# Designing a minibinder for a DUF1471 protein

How does a small protein cover greasy side chains, satisfy backbone hydrogen bonds and accommodate charged groups, all on one surface? That is the problem posed by our target, a DUF1471 domain-containing protein from Enterobacteriaceae. Its site combines a helix rich in aliphatic residues with strands and loops that mix nonpolar and acidic groups. Every structure and binding outcome here comes from a prediction model, and none has been measured.

Here is the target: MKRLFKVVALSSLLFSGIIHAEIDSSAMAAALQKAQAVYNIVGEGDAAEVDWSHPKEVPGLKDPANPEKKLQVVEWEAFNPGYKTYHRIRVLVNYQGAPVGVESLYLGQ

And here is our starting binder, 77 residues long: GKPYRFRGRALPYIDENGEPRVYISITDIAPDEKAKEKAKKFLLLHKEWLLEDFKDSEKARKQVEEAVEKALKEVEQ

Predicted complex (target, then binder):
Amino acid sequence: MKRLFKVVALSSLLFSGIIHAEIDSSAMAAALQKAQAVYNIVGEGDAAEVDWSHPKEVPGLKDPANPEKKLQVVEWEAFNPGYKTYHRIRVLVNYQGAPVGVESLYLGQ
Amino acid sequence: GKPYRFRGRALPYIDENGEPRVYISITDIAPDEKAKEKAKKFLLLHKEWLLEDFKDSEKARKQVEEAVEKALKEVEQ
Repeated sequence: MKRLFKVVALSSLLFSGIIHAEIDSSAMAAALQKAQAVYNIVGEGDAAEVDWSHPKEVPGLKDPANPEKKLQVVEWEAFNPGYKTYHRIRVLVNYQGAPVGVESLYLGQ
Repeated sequence: GKPYRFRGRALPYIDENGEPRVYISITDIAPDEKAKEKAKKFLLLHKEWLLEDFKDSEKARKQVEEAVEKALKEVEQ
């Protein structure tokens, strides 16, 4: 039962991804590319200095360009260990898998 | 919370008349030259992306140009 409970929790995450049409790998790669490009402008240091391996999908937004659709939102908390700075970078991905917006917020040191 | 260096967002949308538009928001710009420079570069990067996204619509590209130009002027103030 305890192992089944853990499998159910992991399956719920994977199940939610399947049911919600989780961002496919090509869309995620495109989103990451834009997140890194924005970081190279707004961040301290270089995007290569940041660990991008922990994306987090956050609640989606209404797609204003396609009102009956939602934008999926992928978030990175970009930490630069050399500068000890945090930025929150969110990429908005439309229903076709195209990144259509980026939000950047400086979180501090 | 410290004041942000800036917070930026650029997002295409459809207005009430069904016309493509671009929402651009740059807020909380710190009063230093580095923050203004980063905000301008952010805007120009998104202009490049949005113009490519709208390569099939001269009307949409015009809206991108106008929205970015207005935002660049606001960053200078």

Residues belong to the binder unless I assign them to the target. We build each variant on the best design so far, the current lead, and judge it against that lead.

## D53->P

We begin in the binder's first helix, where D53 just grazes target K34. If D53->P is engineered into this binder, the target is predicted to find it a looser partner, so we keep the starting design.

The binder shifts, bringing P53 against target V100 and W49 against target V102. But L11 and P12 each lose a packing contact, and K38 loses its hydrogen bond to the backbone of target V42. Those losses may outweigh the gains, and proline may also strain the helix.

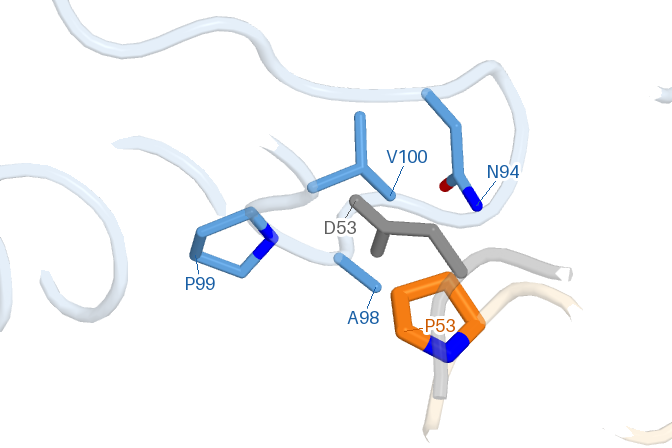
D53->P near target N94, A98, P99 and V100, with the old binder laid onto the new pose, the old side chain gray, the new one orange and target residues blue. Dashes in these pictures mark polar contacts in a single prediction; a bond that most other predictions lack is treated as absent in the text.

## A30->P

A30 sits in a loop, with no steady contact with the target. With A30->P, modelled engagement improves, and this variant becomes the current lead.

P30 makes no steady contact either, although the pose shifts and R5 now rests on target L105. Proline restricts backbone motion, so it may help indirectly by setting the loop's shape.

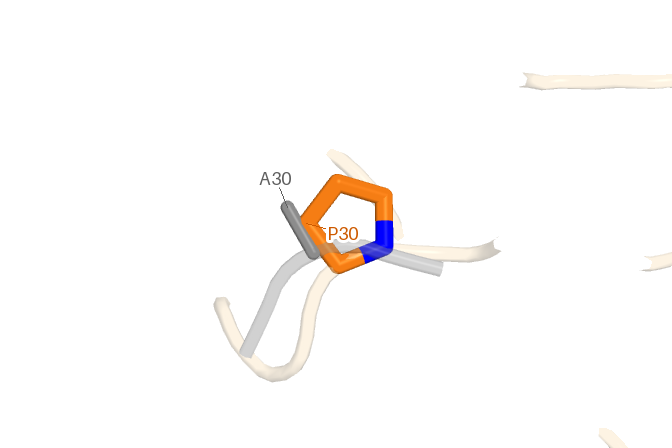
A30->P, with no target residue near enough to draw.

## F6->V

F6, on the first strand, leans on target V42. For the F6->V variant, predicted binding strength stays about the same, and we retain F6.

The binder resettles, and V6, Y4 and G8 gain backbone hydrogen bonds to target S104, Y106 and V102, respectively. Packing contacts disappear at position 6 and at R5, L11 and P12. Valine favors strands, so better pairing plausibly offsets poorer packing.

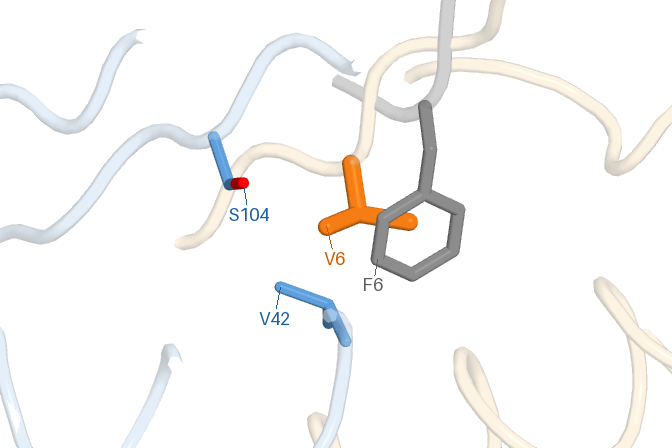
F6->V beside target V42 and S104.

## W49->F

W49 reaches from the first helix to K34, A37 and V38 on the target's helix. Here is the call for W49->F: predicted binding is sharply down. Tryptophan stays.

The model cannot place this variant with confidence, so we have no new contacts to read. My inference is that the smaller phenyl ring cannot cover the surface that the indole spans.

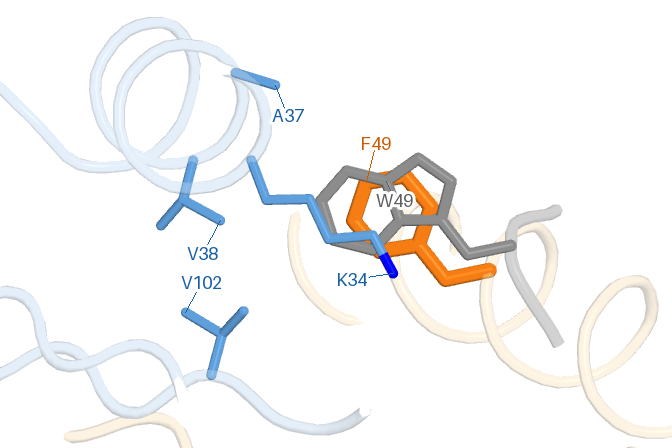
W49->F with target K34, A37, V38 and V102.

## L45->F

One helical turn away, L45 nestles against target A37, V38 and I41. Put in L45->F, and the target is expected to find a far looser partner. We keep leucine.

Again, no reliable bound arrangement emerges. Both side chains are hydrophobic, which suggests a problem of shape: a rigid ring may not fit where branched leucine does.

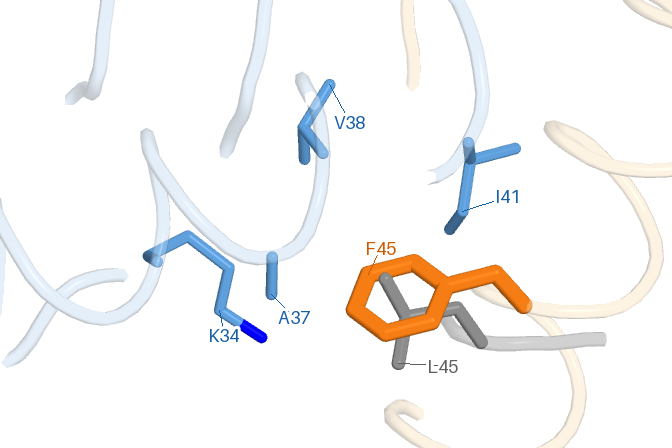
L45->F with target K34, A37, V38 and I41.

## R9->Y and L50->F

R9, on the first strand, lies against target E103 and forms a salt bridge with it, while L50, in the first helix, has no steady target contact. With R9->Y and L50->F together, computed engagement improves, and both enter the current lead.

In a shifted pose, Y9 packs against target L92 and F50 brushes target V100. R5 leaves target L105 to take up a salt bridge with target E103, and Y4 gains a backbone hydrogen bond to target Y106, while L11 and P12 each lose a contact. The binder may profit from new aromatic packing while still pairing with the glutamate, but we cannot credit either substitution alone.

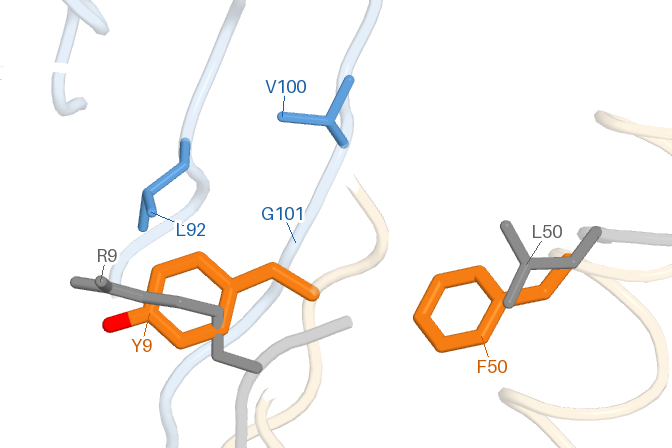
R9->Y and L50->F near target L92, V100 and G101, with the old binder laid onto the new pose.

## K38->E

K38, in the first helix, packs against target V42, hydrogen-bonds to its backbone and forms a salt bridge with target E44. For the K38->E variant, predicted binding strength shrinks greatly, so lysine stays.

E38 keeps the packing but neither polar interaction, and R5 loses its hold on target E103. Glutamate cannot donate that hydrogen bond, and its negative charge probably repels target E44.

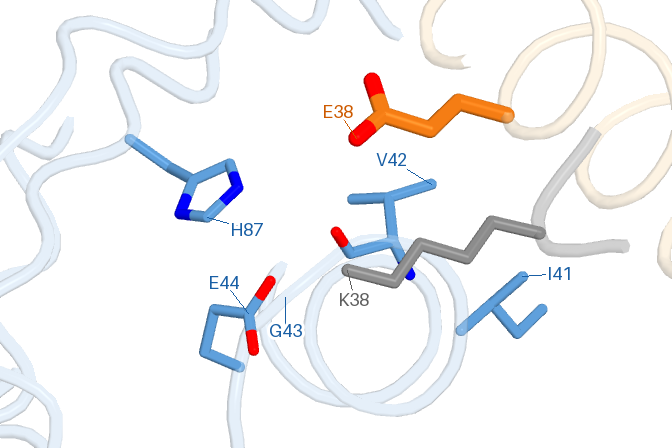
K38->E with target I41, V42, G43, E44 and H87.

## P3->K and L11->F

P3, in a loop, only skims target Y106, whereas L11, on the first strand, sits among target P64, A65, L71 and V100. The call for P3->K with L11->F is that modelled binding falls steeply. Neither is kept.

The pose moves, K3 has no steady contact, and F11 merely grazes target V100 and G101. R5 parts from target E103, and Y13 from target A65. The ring may be too bulky for leucine's niche, though losing the proline could also contribute.

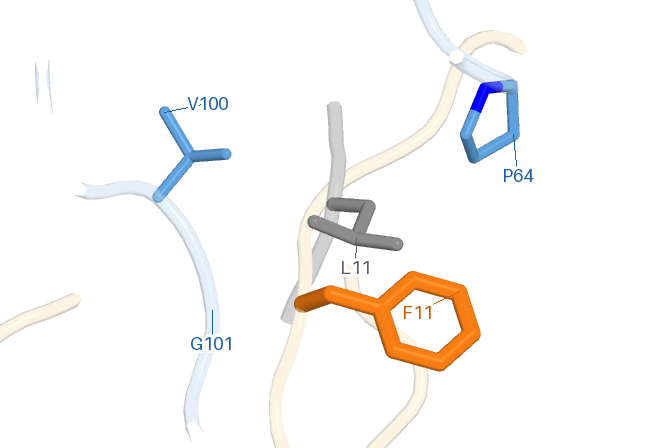
L11->F near target P64, V100 and G101, with the old binder laid onto the new pose.

## R7->V

R7, on the first strand, forms a salt bridge with target E103. If we introduce R7->V, the target is predicted to find an essentially unchanged partner, and the current lead stands.

V7 packs against target E103, and R5 gains contact with target L105. Since R5 also pairs with that glutamate, the bridge from R7 may be dispensable.

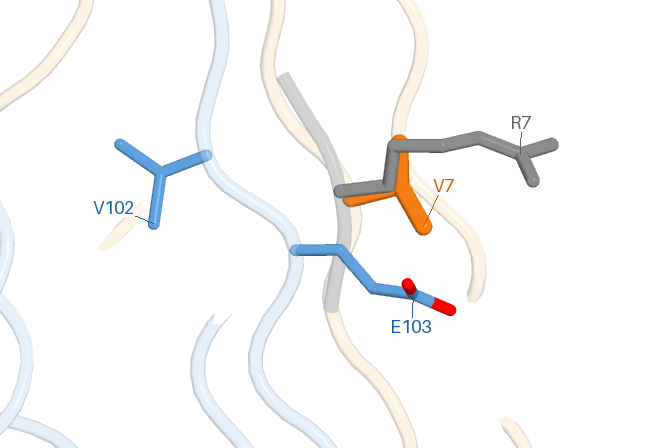
R7->V beside target V102 and E103.

## L11->A and K38->E

Recall that L11 touches target P64, A65, L71 and V100, while K38 engages target V42 and E44. With L11->A and K38->E, computed engagement is greatly reduced, and we discard the pair.

The binder shifts, A11 retains only target V100, E38 only packs against target V42, and R5 loses its packing on target E103. K38->E alone already carries a large predicted penalty, so we cannot tell what trimming the leucine costs.

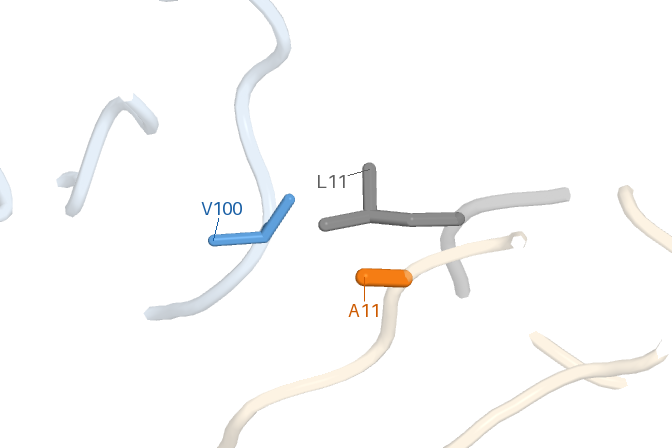
L11->A beside target V100, with the old binder laid onto the new pose.

## E58->P

E58 lies in the second helix and makes no lasting target contact. For the E58->P variant, predicted binding strength holds roughly steady, so we leave the current lead alone.

P58 also stays off the target, and R7 loses its salt bridge with target E103. That fits the idea that this particular bridge matters little.

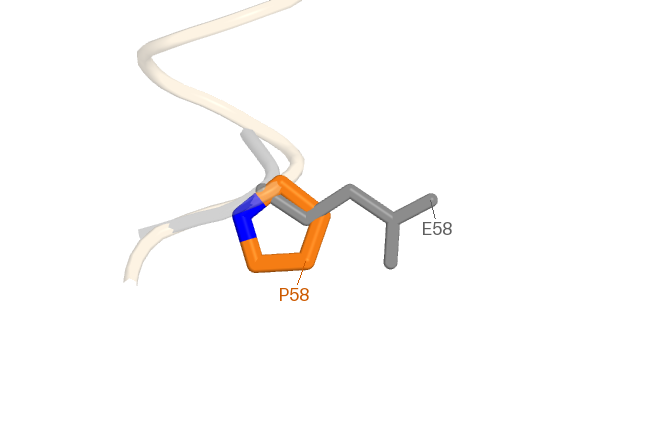
E58->P, with no target residue near enough to draw.

## Y9->R and Y23->K

Y9 rests on target L92, and Y23, on the second strand, on target P64. Here is the call for Y9->R with Y23->K: predicted binding is far down. Both tyrosines stay.

In a shifted pose, R9 recovers its salt bridge with target E103, R5 loses its own, and K23 finds no steady partner. Backbone hydrogen bonds form from G8 to target S104 and from A10 to target V102, while the one from Y4 to target Y106 breaks. This looks like a slip in strand pairing, though either substitution could account for the penalty.

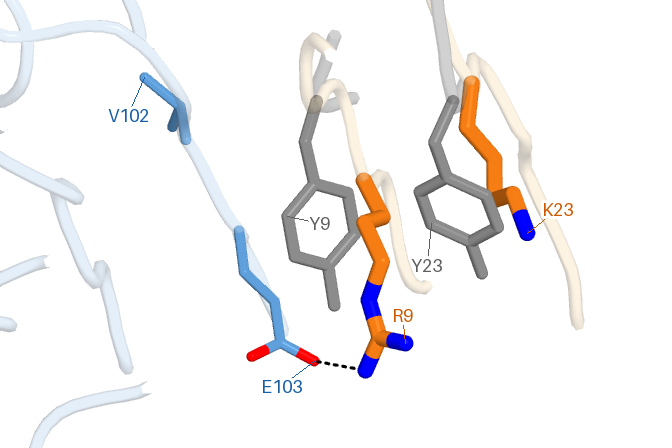
Y9->R and Y23->K with target V102 and E103, the old binder laid onto the new pose.

## G8->A

G8, in the first strand, makes a backbone hydrogen bond with target V102. Build in G8->A, and the target is expected to find a tighter partner. This becomes the current lead.

A8 keeps that bond, and H46, on the first helix, now packs against target V102 and hydrogen-bonds to its backbone. Alanine is less flexible than glycine, so it may steady the strand and help the histidine settle.

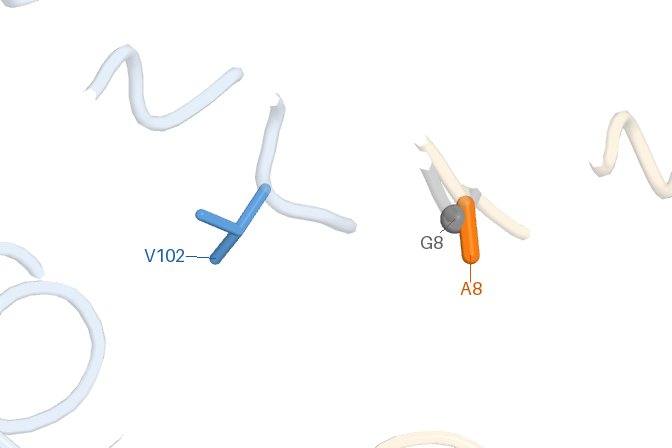
G8->A beside target V102.

## K34->L

The binder's own K34, in the first helix, forms a salt bridge with target E44. With K34->L, modelled engagement is reduced, and we keep lysine.

L34 has no steady target contact, and H46 loses its hydrogen bond to target V102. As at position 38, positive charge near target E44 appears useful.

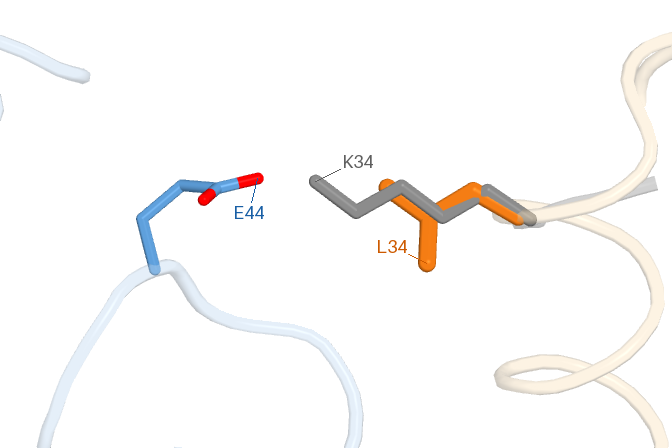
Binder K34->L near target E44.

## N17->D and D28->F

N17 and D28 both occupy loops, without lasting target contacts. For the variant carrying N17->D and D28->F, predicted binding strength is about the same, and neither is adopted.

Neither new side chain engages the target, which probably explains the indifference. Y4 gains a hydrogen bond to the backbone of target V42, with no evident benefit.

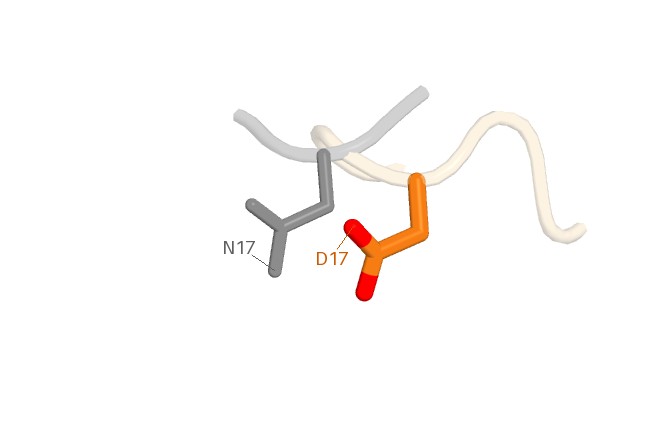
N17->D, with no target residue near enough to draw.

## D28->F

Now take D28->F alone, at that same loop position with no steady contact. The call is that computed binding is essentially flat, so the current lead stands.

F28 stays off the target, and the bond from Y4 to target V42 appears again. This suggests that the previous pair is not hiding two opposing effects.

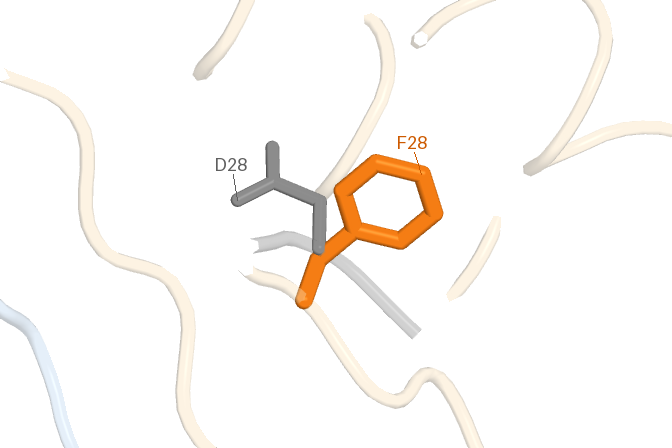
D28->F, with no target residue near enough to draw.

## A30->P, R9->Y, L50->F and G8->A together

The best design overall carries these four substitutions. It is predicted to bind far better than the start, with a confidently modelled interface.

Here is its sequence: GKPYRFRAYALPYIDENGEPRVYISITDIPPDEKAKEKAKKFLLLHKEWFLEDFKDSEKARKQVEEAVEKALKEVEQ

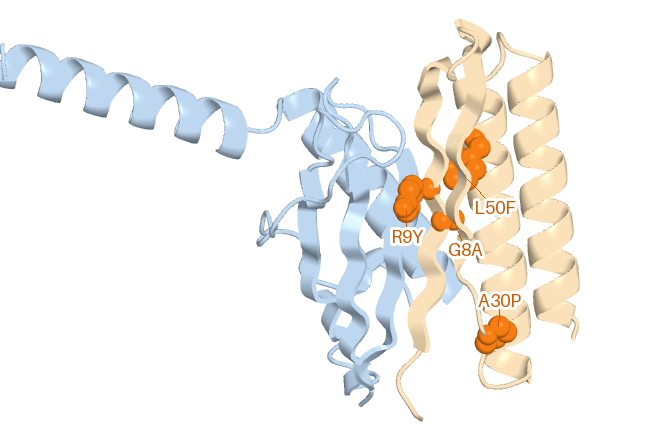
The final complex, with the target pale blue, the binder pale orange and side chains that differ from the start as orange spheres.

So what does this target want? The predictions favor a strand whose positions 4, 6, 8 and 10 pair with the backbone of target Y106, S104, V102 and V100, with alanine preferred over glycine at 8. They favor tyrosine at 9 against target L92 together with phenylalanine at 50, and proline in the loop at 30.

On the nonpolar surfaces, they favor leucine at 45 and tryptophan at 49 against the target's helix. Leucine at 11 and tyrosine at 23 near target P64 also look worth keeping, although that evidence comes from paired substitutions. For charge, they favor lysines at binder positions 34 and 38 facing target E44, while R5 serves target E103 and position 7 tolerates valine.

They argue against phenylalanine at 45, at 49 and possibly at 11, against proline at 53, and against removing or reversing the positive charges beside target E44.